The target is a nuclease A inhibitor family protein from the Leptolyngbya group, or possibly one domain of it. Its site is mostly helical, with leucine and valine side chains among charged and polar ones.

Target sequence: MQKKYQTQELVTLLQRLVEGLTWMSETDASLHVVYWDNSMVIKSSEQLLQQTQHPLTAVVGVEEVDQFFEPAVTEQDWFGEEEKETAARYRSLLSVLRQHLSHLKVYRVGEVEIDVYVLGRTEADSVVGIATQIVET

Starting binder, a 116-residue nanobody: QVQLQESGGGLVQAGGSLRLSCAASGNIDDDFLLGWYRQAPGKEREFVAGIYRTLTVYADSVKGRFTISRDNAKNTVYLQMNSLKPEDTAVYYCAAEDFSRNAFYWGQGTQVTVSS

In silico complex, binder last:
Amino acid sequence: MQKKYQTQELVTLLQRLVEGLTWMSETDASLHVVYWDNSMVIKSSEQLLQQTQHPLTAVVGVEEVDQFFEPAVTEQDWFGEEEKETAARYRSLLSVLRQHLSHLKVYRVGEVEIDVYVLGRTEADSVVGIATQIVET
Amino acid sequence: QVQLQESGGGLVQAGGSLRLSCAASGNIDDDFLLGWYRQAPGKEREFVAGIYRTLTVYADSVKGRFTISRDNAKNTVYLQMNSLKPEDTAVYYCAAEDFSRNAFYWGQGTQVTVSS
């Protein structure tokens, strides 16, 4: 009961943090929050593919969360204030994900047009995270 | 519409403690992310700690040593800093992000200096 209330606050905070953020690849895509009250989703590629309504033959890759976020959280010399604030928002997002989720990993589904899921488990044994899309050729 | 005023900075020896306060004025509700950032000379401003409703979040470098809290009756956010290290030396800024109005507010900053 107490753990489910904190899961709902976490989901709300994540929703606020991702509003207006875009993940830049060959195309830009928005981010959205994922909340599944079923921890089995991240136990196998088959369960993830079923939950996300992908074909069971789709390619699934796994990536470390810090490596995935590295381009978004690293400031470049040419950054102005807007770019620095965006990087700061991504650092906050990453900190929240790492602190409140266990077994945090990045799942990549598909090729070229890739659905990306950054997922972990809450103390209430739910799966929470964020999703976006990238294009890689 | 929101003004933030920090206090409590100063000089302290390594291993010591300080408590920073941030008094907020204006229209503040429960849809704000309140927090602390810091900036050391020649470095980027970095996130330290935040509080959203009942959730707290900390940078890895301060987890276990710093505690963020709020007093809603006084519209004040606190940062309790324990086991201070020289690398904690920085200007500490109070920050408030108003999600409902998509606005971000900063305080003027307070200097924390940790001597060895």

Numbering runs sequentially along each chain, with no antibody scheme. At the start, the binder's CDR2 lies against target residues Glu9 to Leu13 and Ser95 to His100, while CDR1 and CDR3 reach target Arg16. All structures and effects described here are model predictions, untested by experiment.

## Positions 33 and 52

What happens when the binder takes Leu33 to Ala and Tyr52 to Lys? It is predicted to bind far more weakly, so the starting sequence remains the working design.

Tyr52 rests against target Thr12 and Leu13, while Leu33 only grazes target Leu17. The variant cannot be placed reliably. Lost aromatic packing is a plausible cause, though the substitutions are not separated.

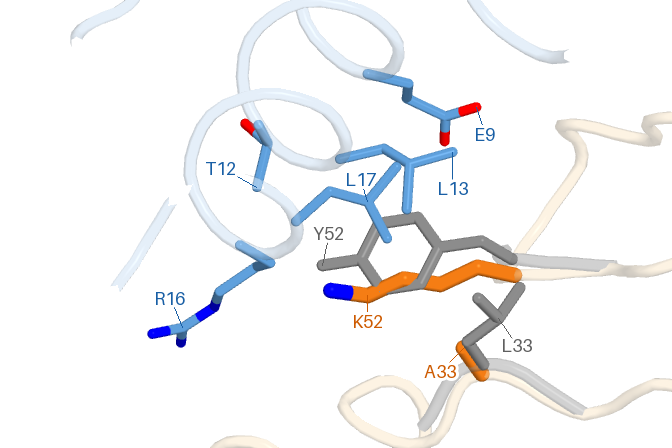
Tyr52 to Lys and Leu33 to Ala overlaid on the earlier pose, with old side chains gray, new ones orange, and target Thr12, Leu13 and Leu17 blue. Each close-up shows one of several predicted models, with close polar atoms joined by dashes; the text counts only contacts that most of the models share.

## Positions 58 and 100

How does the binder fare with Tyr58 to Gly and Ser100 to Gly? The pair is predicted to be tolerated, with little change, and is not kept.

Binder position 58 hydrogen-bonds to target Gln99 through its backbone, which glycine can also do. Binder position 100 merely brushes target Arg16 either way.

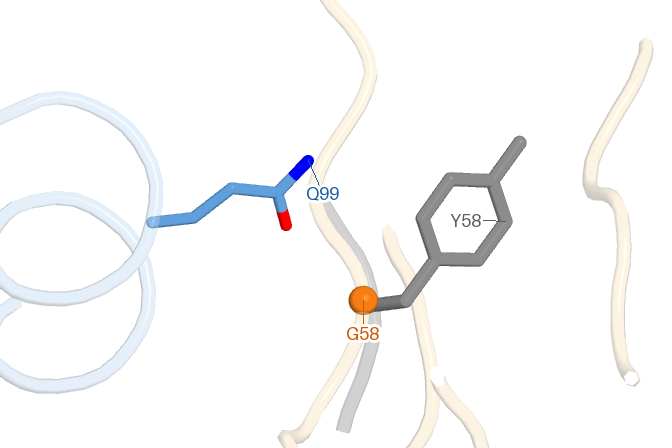
Tyr58 to Gly beside target Gln99.

## Positions 56 and 99

What about Thr56 to Ser with Phe99 to Tyr? This is a much poorer predicted binder and is set aside.

Ser56 keeps the backbone hydrogen bond to target His100. The binder's ring at 99 still meets target Arg16 but trades Leu13 for Leu17, and binder Thr54 loses its backbone bond to target Glu9. The added hydroxyl may be unwelcome beside Leu13, although Ser56 could contribute.

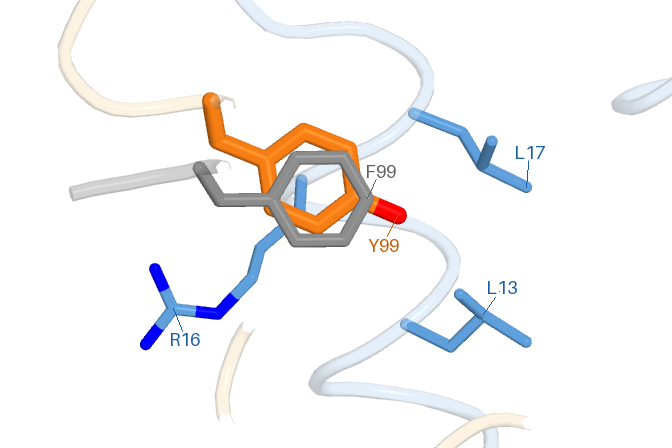
Phe99 to Tyr with target Leu13, Arg16 and Leu17.

## Positions 54 and 55

Do Thr54 to Ser and Leu55 to Ile make a difference? The variant is predicted to bind more tightly and becomes the working design.

Ser54 preserves the hydrogen bonding to target Glu9 without threonine's packing. Ile55 retains target Glu9, Leu10 and Leu13 and adds His100, suggesting a better fit between the helices. The gain comes despite a lost salt bridge from binder Asp60 to target Arg98.

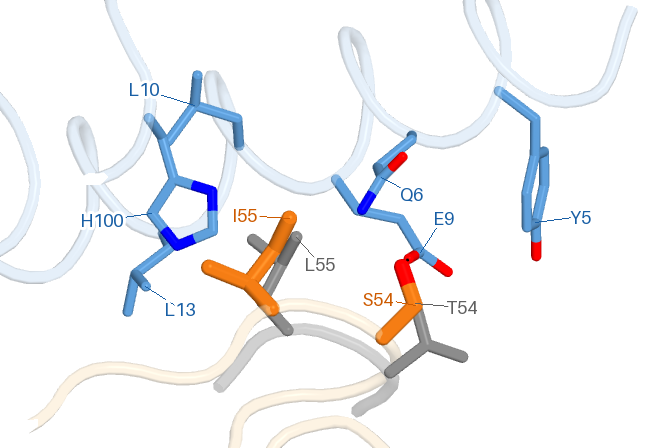
Thr54 to Ser and Leu55 to Ile among target Glu9, Leu10, Leu13 and His100.

## Glutamate at 31, tyrosine at 55

What follows from Asp31 to Glu and Ile55 to Tyr? The variant is far less likely to bind, by the model, and is dropped.

No dependable pose emerges. Tyrosine may be too bulky for isoleucine's niche, or the longer acid may upset Asp31's salt bridge to target Arg16.

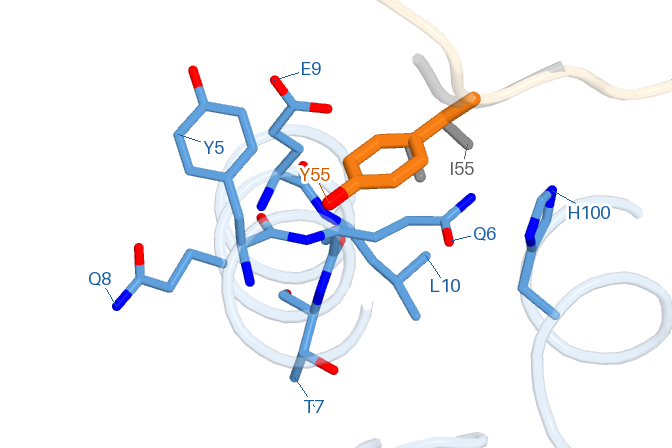
Ile55 to Tyr overlaid on the earlier pose, near target Gln6, Glu9, Leu10 and His100.

## Asparagine at 31, alanine at 55

And Asp31 to Asn with Ile55 to Ala? These are predicted to be very damaging, and neither is kept.

Again the complex is uncertain. Asparagine removes the charge facing target Arg16, and alanine removes most of the side chain touching the target's leucines. Either loss could matter.

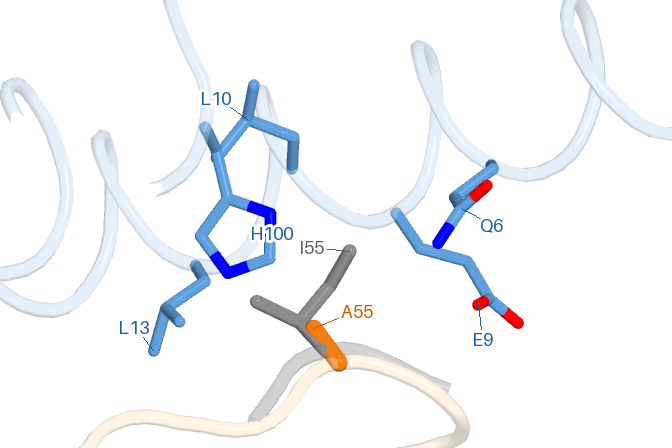
Ile55 to Ala overlaid on the earlier pose, near target Leu10, Leu13 and His100.

## Leucine at 55

What does Ile55 to Leu do alone? It is inferior by the score, so isoleucine stays.

Leucine touches the same target residues, but binder Tyr52 and Arg53 lose their packing against target Thr12 and Glu9, while contacts form elsewhere. Isoleucine's branching may seat CDR2 better, which suggests it contributes to the earlier gain.

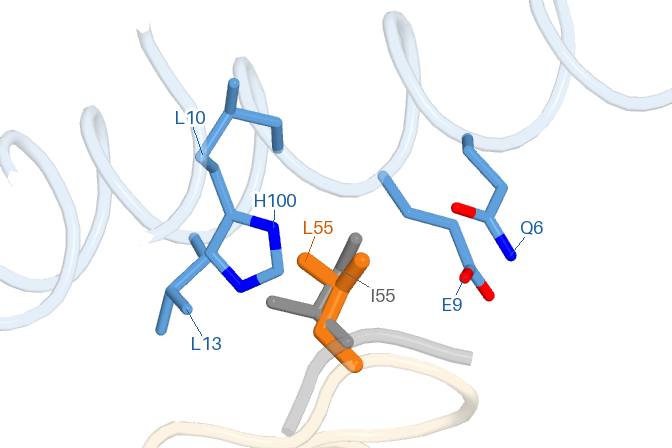
Ile55 to Leu among target Glu9, Leu10, Leu13 and His100.

## Positions 52 and 54

Where do Tyr52 to Arg and Ser54 to Trp lead? Predicted binding is far weaker, and the working design stands.

The model finds no convincing placement. As with lysine earlier, a positive charge replaces the ring beside target Leu13, possibly too near target Arg16. Tryptophan also removes the small hydroxyl group that bonds to target Glu9.

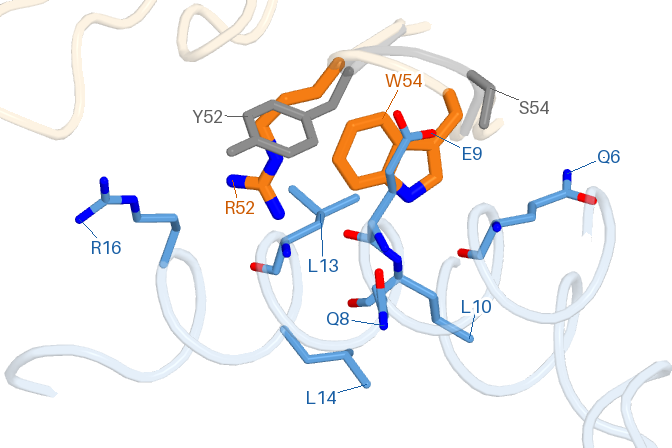
Tyr52 to Arg and Ser54 to Trp overlaid on the earlier pose, near target Glu9, Leu13 and Arg16.

## Positions 31 and 57

How do Asp31 to Arg and Val57 to Thr compare? They give a much poorer predicted binder, which is discarded.

Without a trustworthy pose, the reasons are conjecture. Arginine would face the like charge of target Arg16, and threonine would bring a hydroxyl to where valine nestles against target Ser95 and Val96.

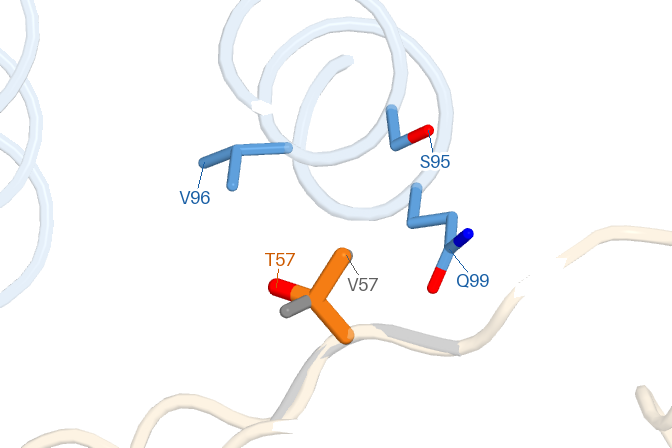
Val57 to Thr overlaid on the earlier pose, near target Ser95, Val96 and Gln99.

## Positions 56 and 58

What is the effect of Thr56 to Ala and Tyr58 to Val? The variant is predicted to bind more weakly and is not adopted.

The backbone hydrogen bonds to target His100 and Gln99 survive, so the contacts do not explain the decline.

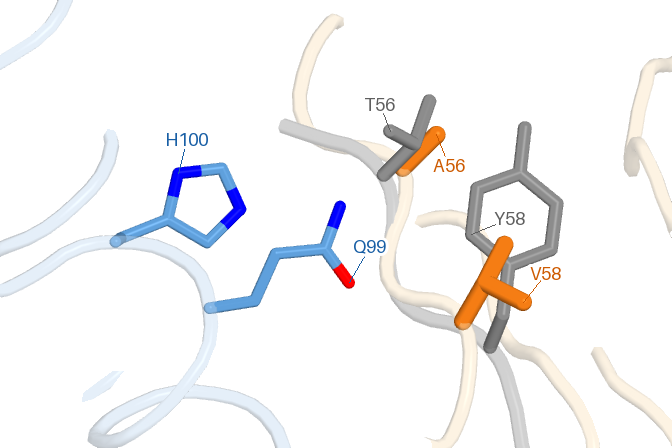
Thr56 to Ala and Tyr58 to Val beside target Gln99 and His100.

## Phenylalanine at 55

How does Ile55 to Phe perform? It is far inferior by the score, and isoleucine remains.

The ring reaches the same target residues, but the binder shifts. Its Tyr52 loses packing with target Thr12, while Arg53's packing and Ser54's backbone bond to target Glu9 disappear. The extra bulk seems to displace its neighbors.

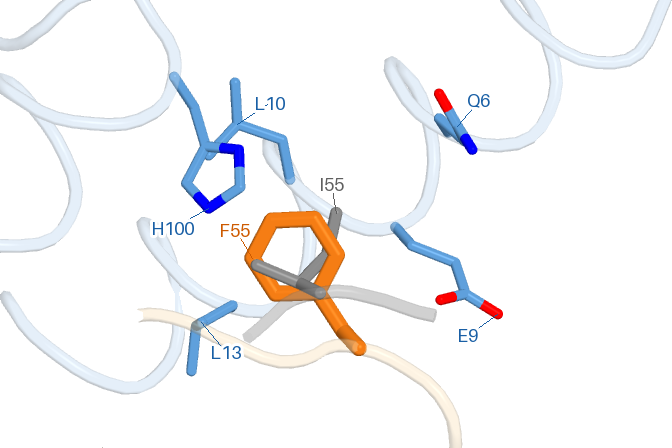
Ile55 to Phe among target Glu9, Leu10, Leu13 and His100.

## Position 53

What comes of Arg53 to Tyr? It is predicted to be advantageous and joins the working design.

Both residues lie against target Glu9, and arginine forms no salt bridge there despite its charge. A flat ring may pack more effectively, but the unchanged contacts leave the reason open.

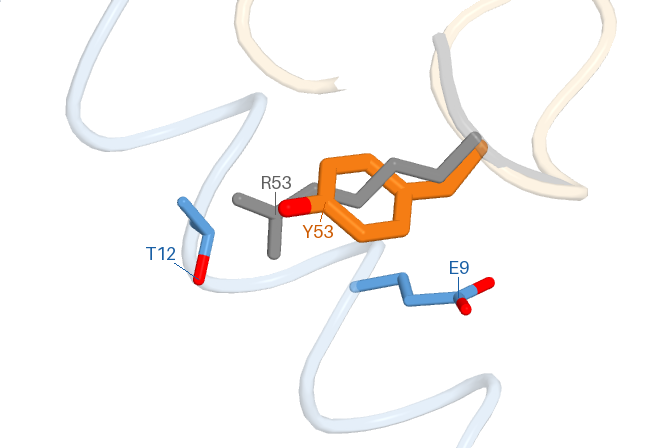
Arg53 to Tyr beside target Glu9 and Thr12.

## Positions 31 and 58

What if Asp31 to Pro accompanies Tyr58 to Val? The variant is much less likely to bind, by the model, and is left behind.

Its placement is unresolved. An earlier variant holds its pose with Val58, so suspicion falls on proline, which cannot form the salt bridge to target Arg16 and may distort CDR1.

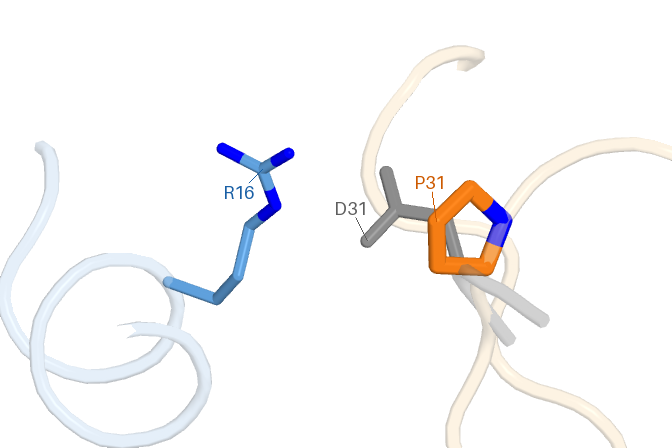
Asp31 to Pro overlaid on the earlier pose, near target Arg16.

## Positions 53 and 57

How does the design respond to Tyr53 to Ile and Val57 to Glu? It is predicted to bind far more weakly, so neither carries forward.

Ile53 hardly reaches target Glu9, and Glu57 exchanges target Ser95 for Gln99 while staying against Val96. Tyr52's packing with target Thr12 and Ser54's backbone bond also go. Both the looser loop and a charge beside valine could be costly.

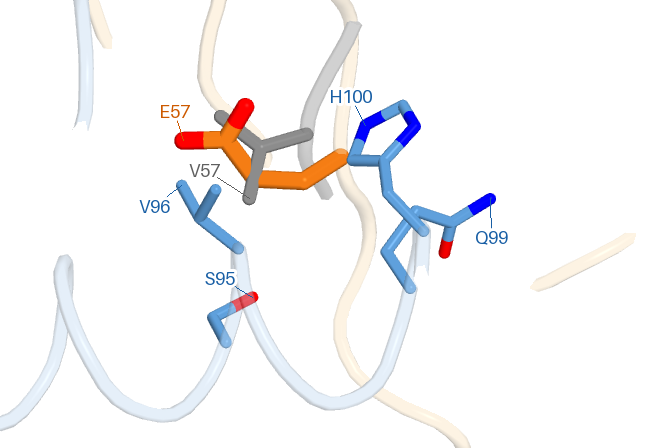
Val57 to Glu with target Ser95, Val96, Gln99 and His100.

## Position 102

Does Asn102 to Arg, in CDR3, change anything? It is about equal by the score and is not retained.

Asparagine has no consistent partner. Arginine hydrogen-bonds to the backbone of target Glu19 but approaches target Arg89, so attraction and repulsion may cancel.

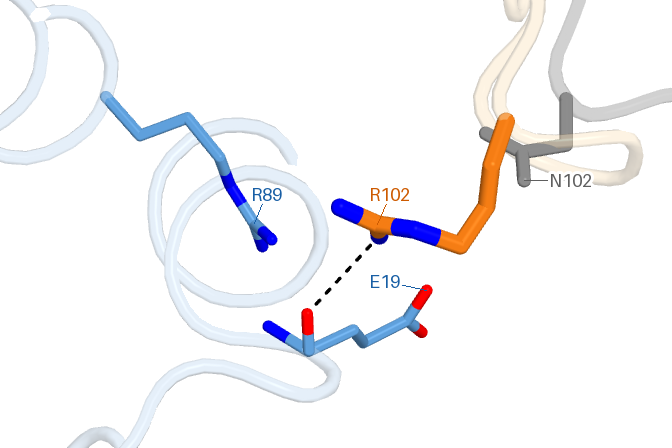
Asn102 to Arg with target Glu19 and Arg89.

## What this target wants

The best design combines Arg53 to Tyr, Thr54 to Ser and Leu55 to Ile. It is a far better predicted binder than the start, with a confidently modelled interface.

Final sequence: QVQLQESGGGLVQAGGSLRLSCAASGNIDDDFLLGWYRQAPGKEREFVAGIYYSITVYADSVKGRFTISRDNAKNTVYLQMNSLKPEDTAVYYCAAEDFSRNAFYWGQGTQVTVSS

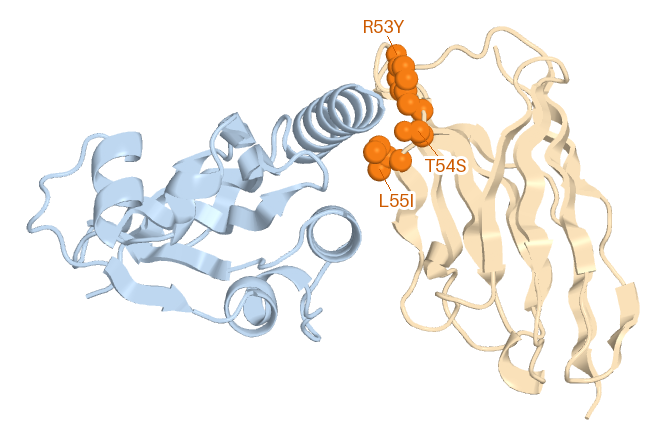
The final complex, with the target pale blue, the binder pale orange and the substituted side chains as orange spheres.

The predictions favor a closely fitted CDR2. That means tyrosines at 52 and 53 against target Thr12, Leu13 and Glu9, a small hydrogen-bonding residue at 54, and valine at 57 against target Val96. At 55, isoleucine outperforms both leucine and phenylalanine. Positions 56 and 58 bond through their backbones, yet their side chains are not freely interchangeable.

Around this core, the favored binder keeps Asp31 paired with target Arg16 and Phe99 against target Leu13 and Arg16. Its Glu44, Asp60 and Glu97 form salt bridges with target Lys84, Arg98 and Arg89, respectively, though no variant probes them.

The predictions argue most directly against an aromatic ring at binder position 55. Paired substitutions also suggest, less certainly, avoiding positive charge at 52, bulk at 54, polarity at 57 and replacement of Asp31.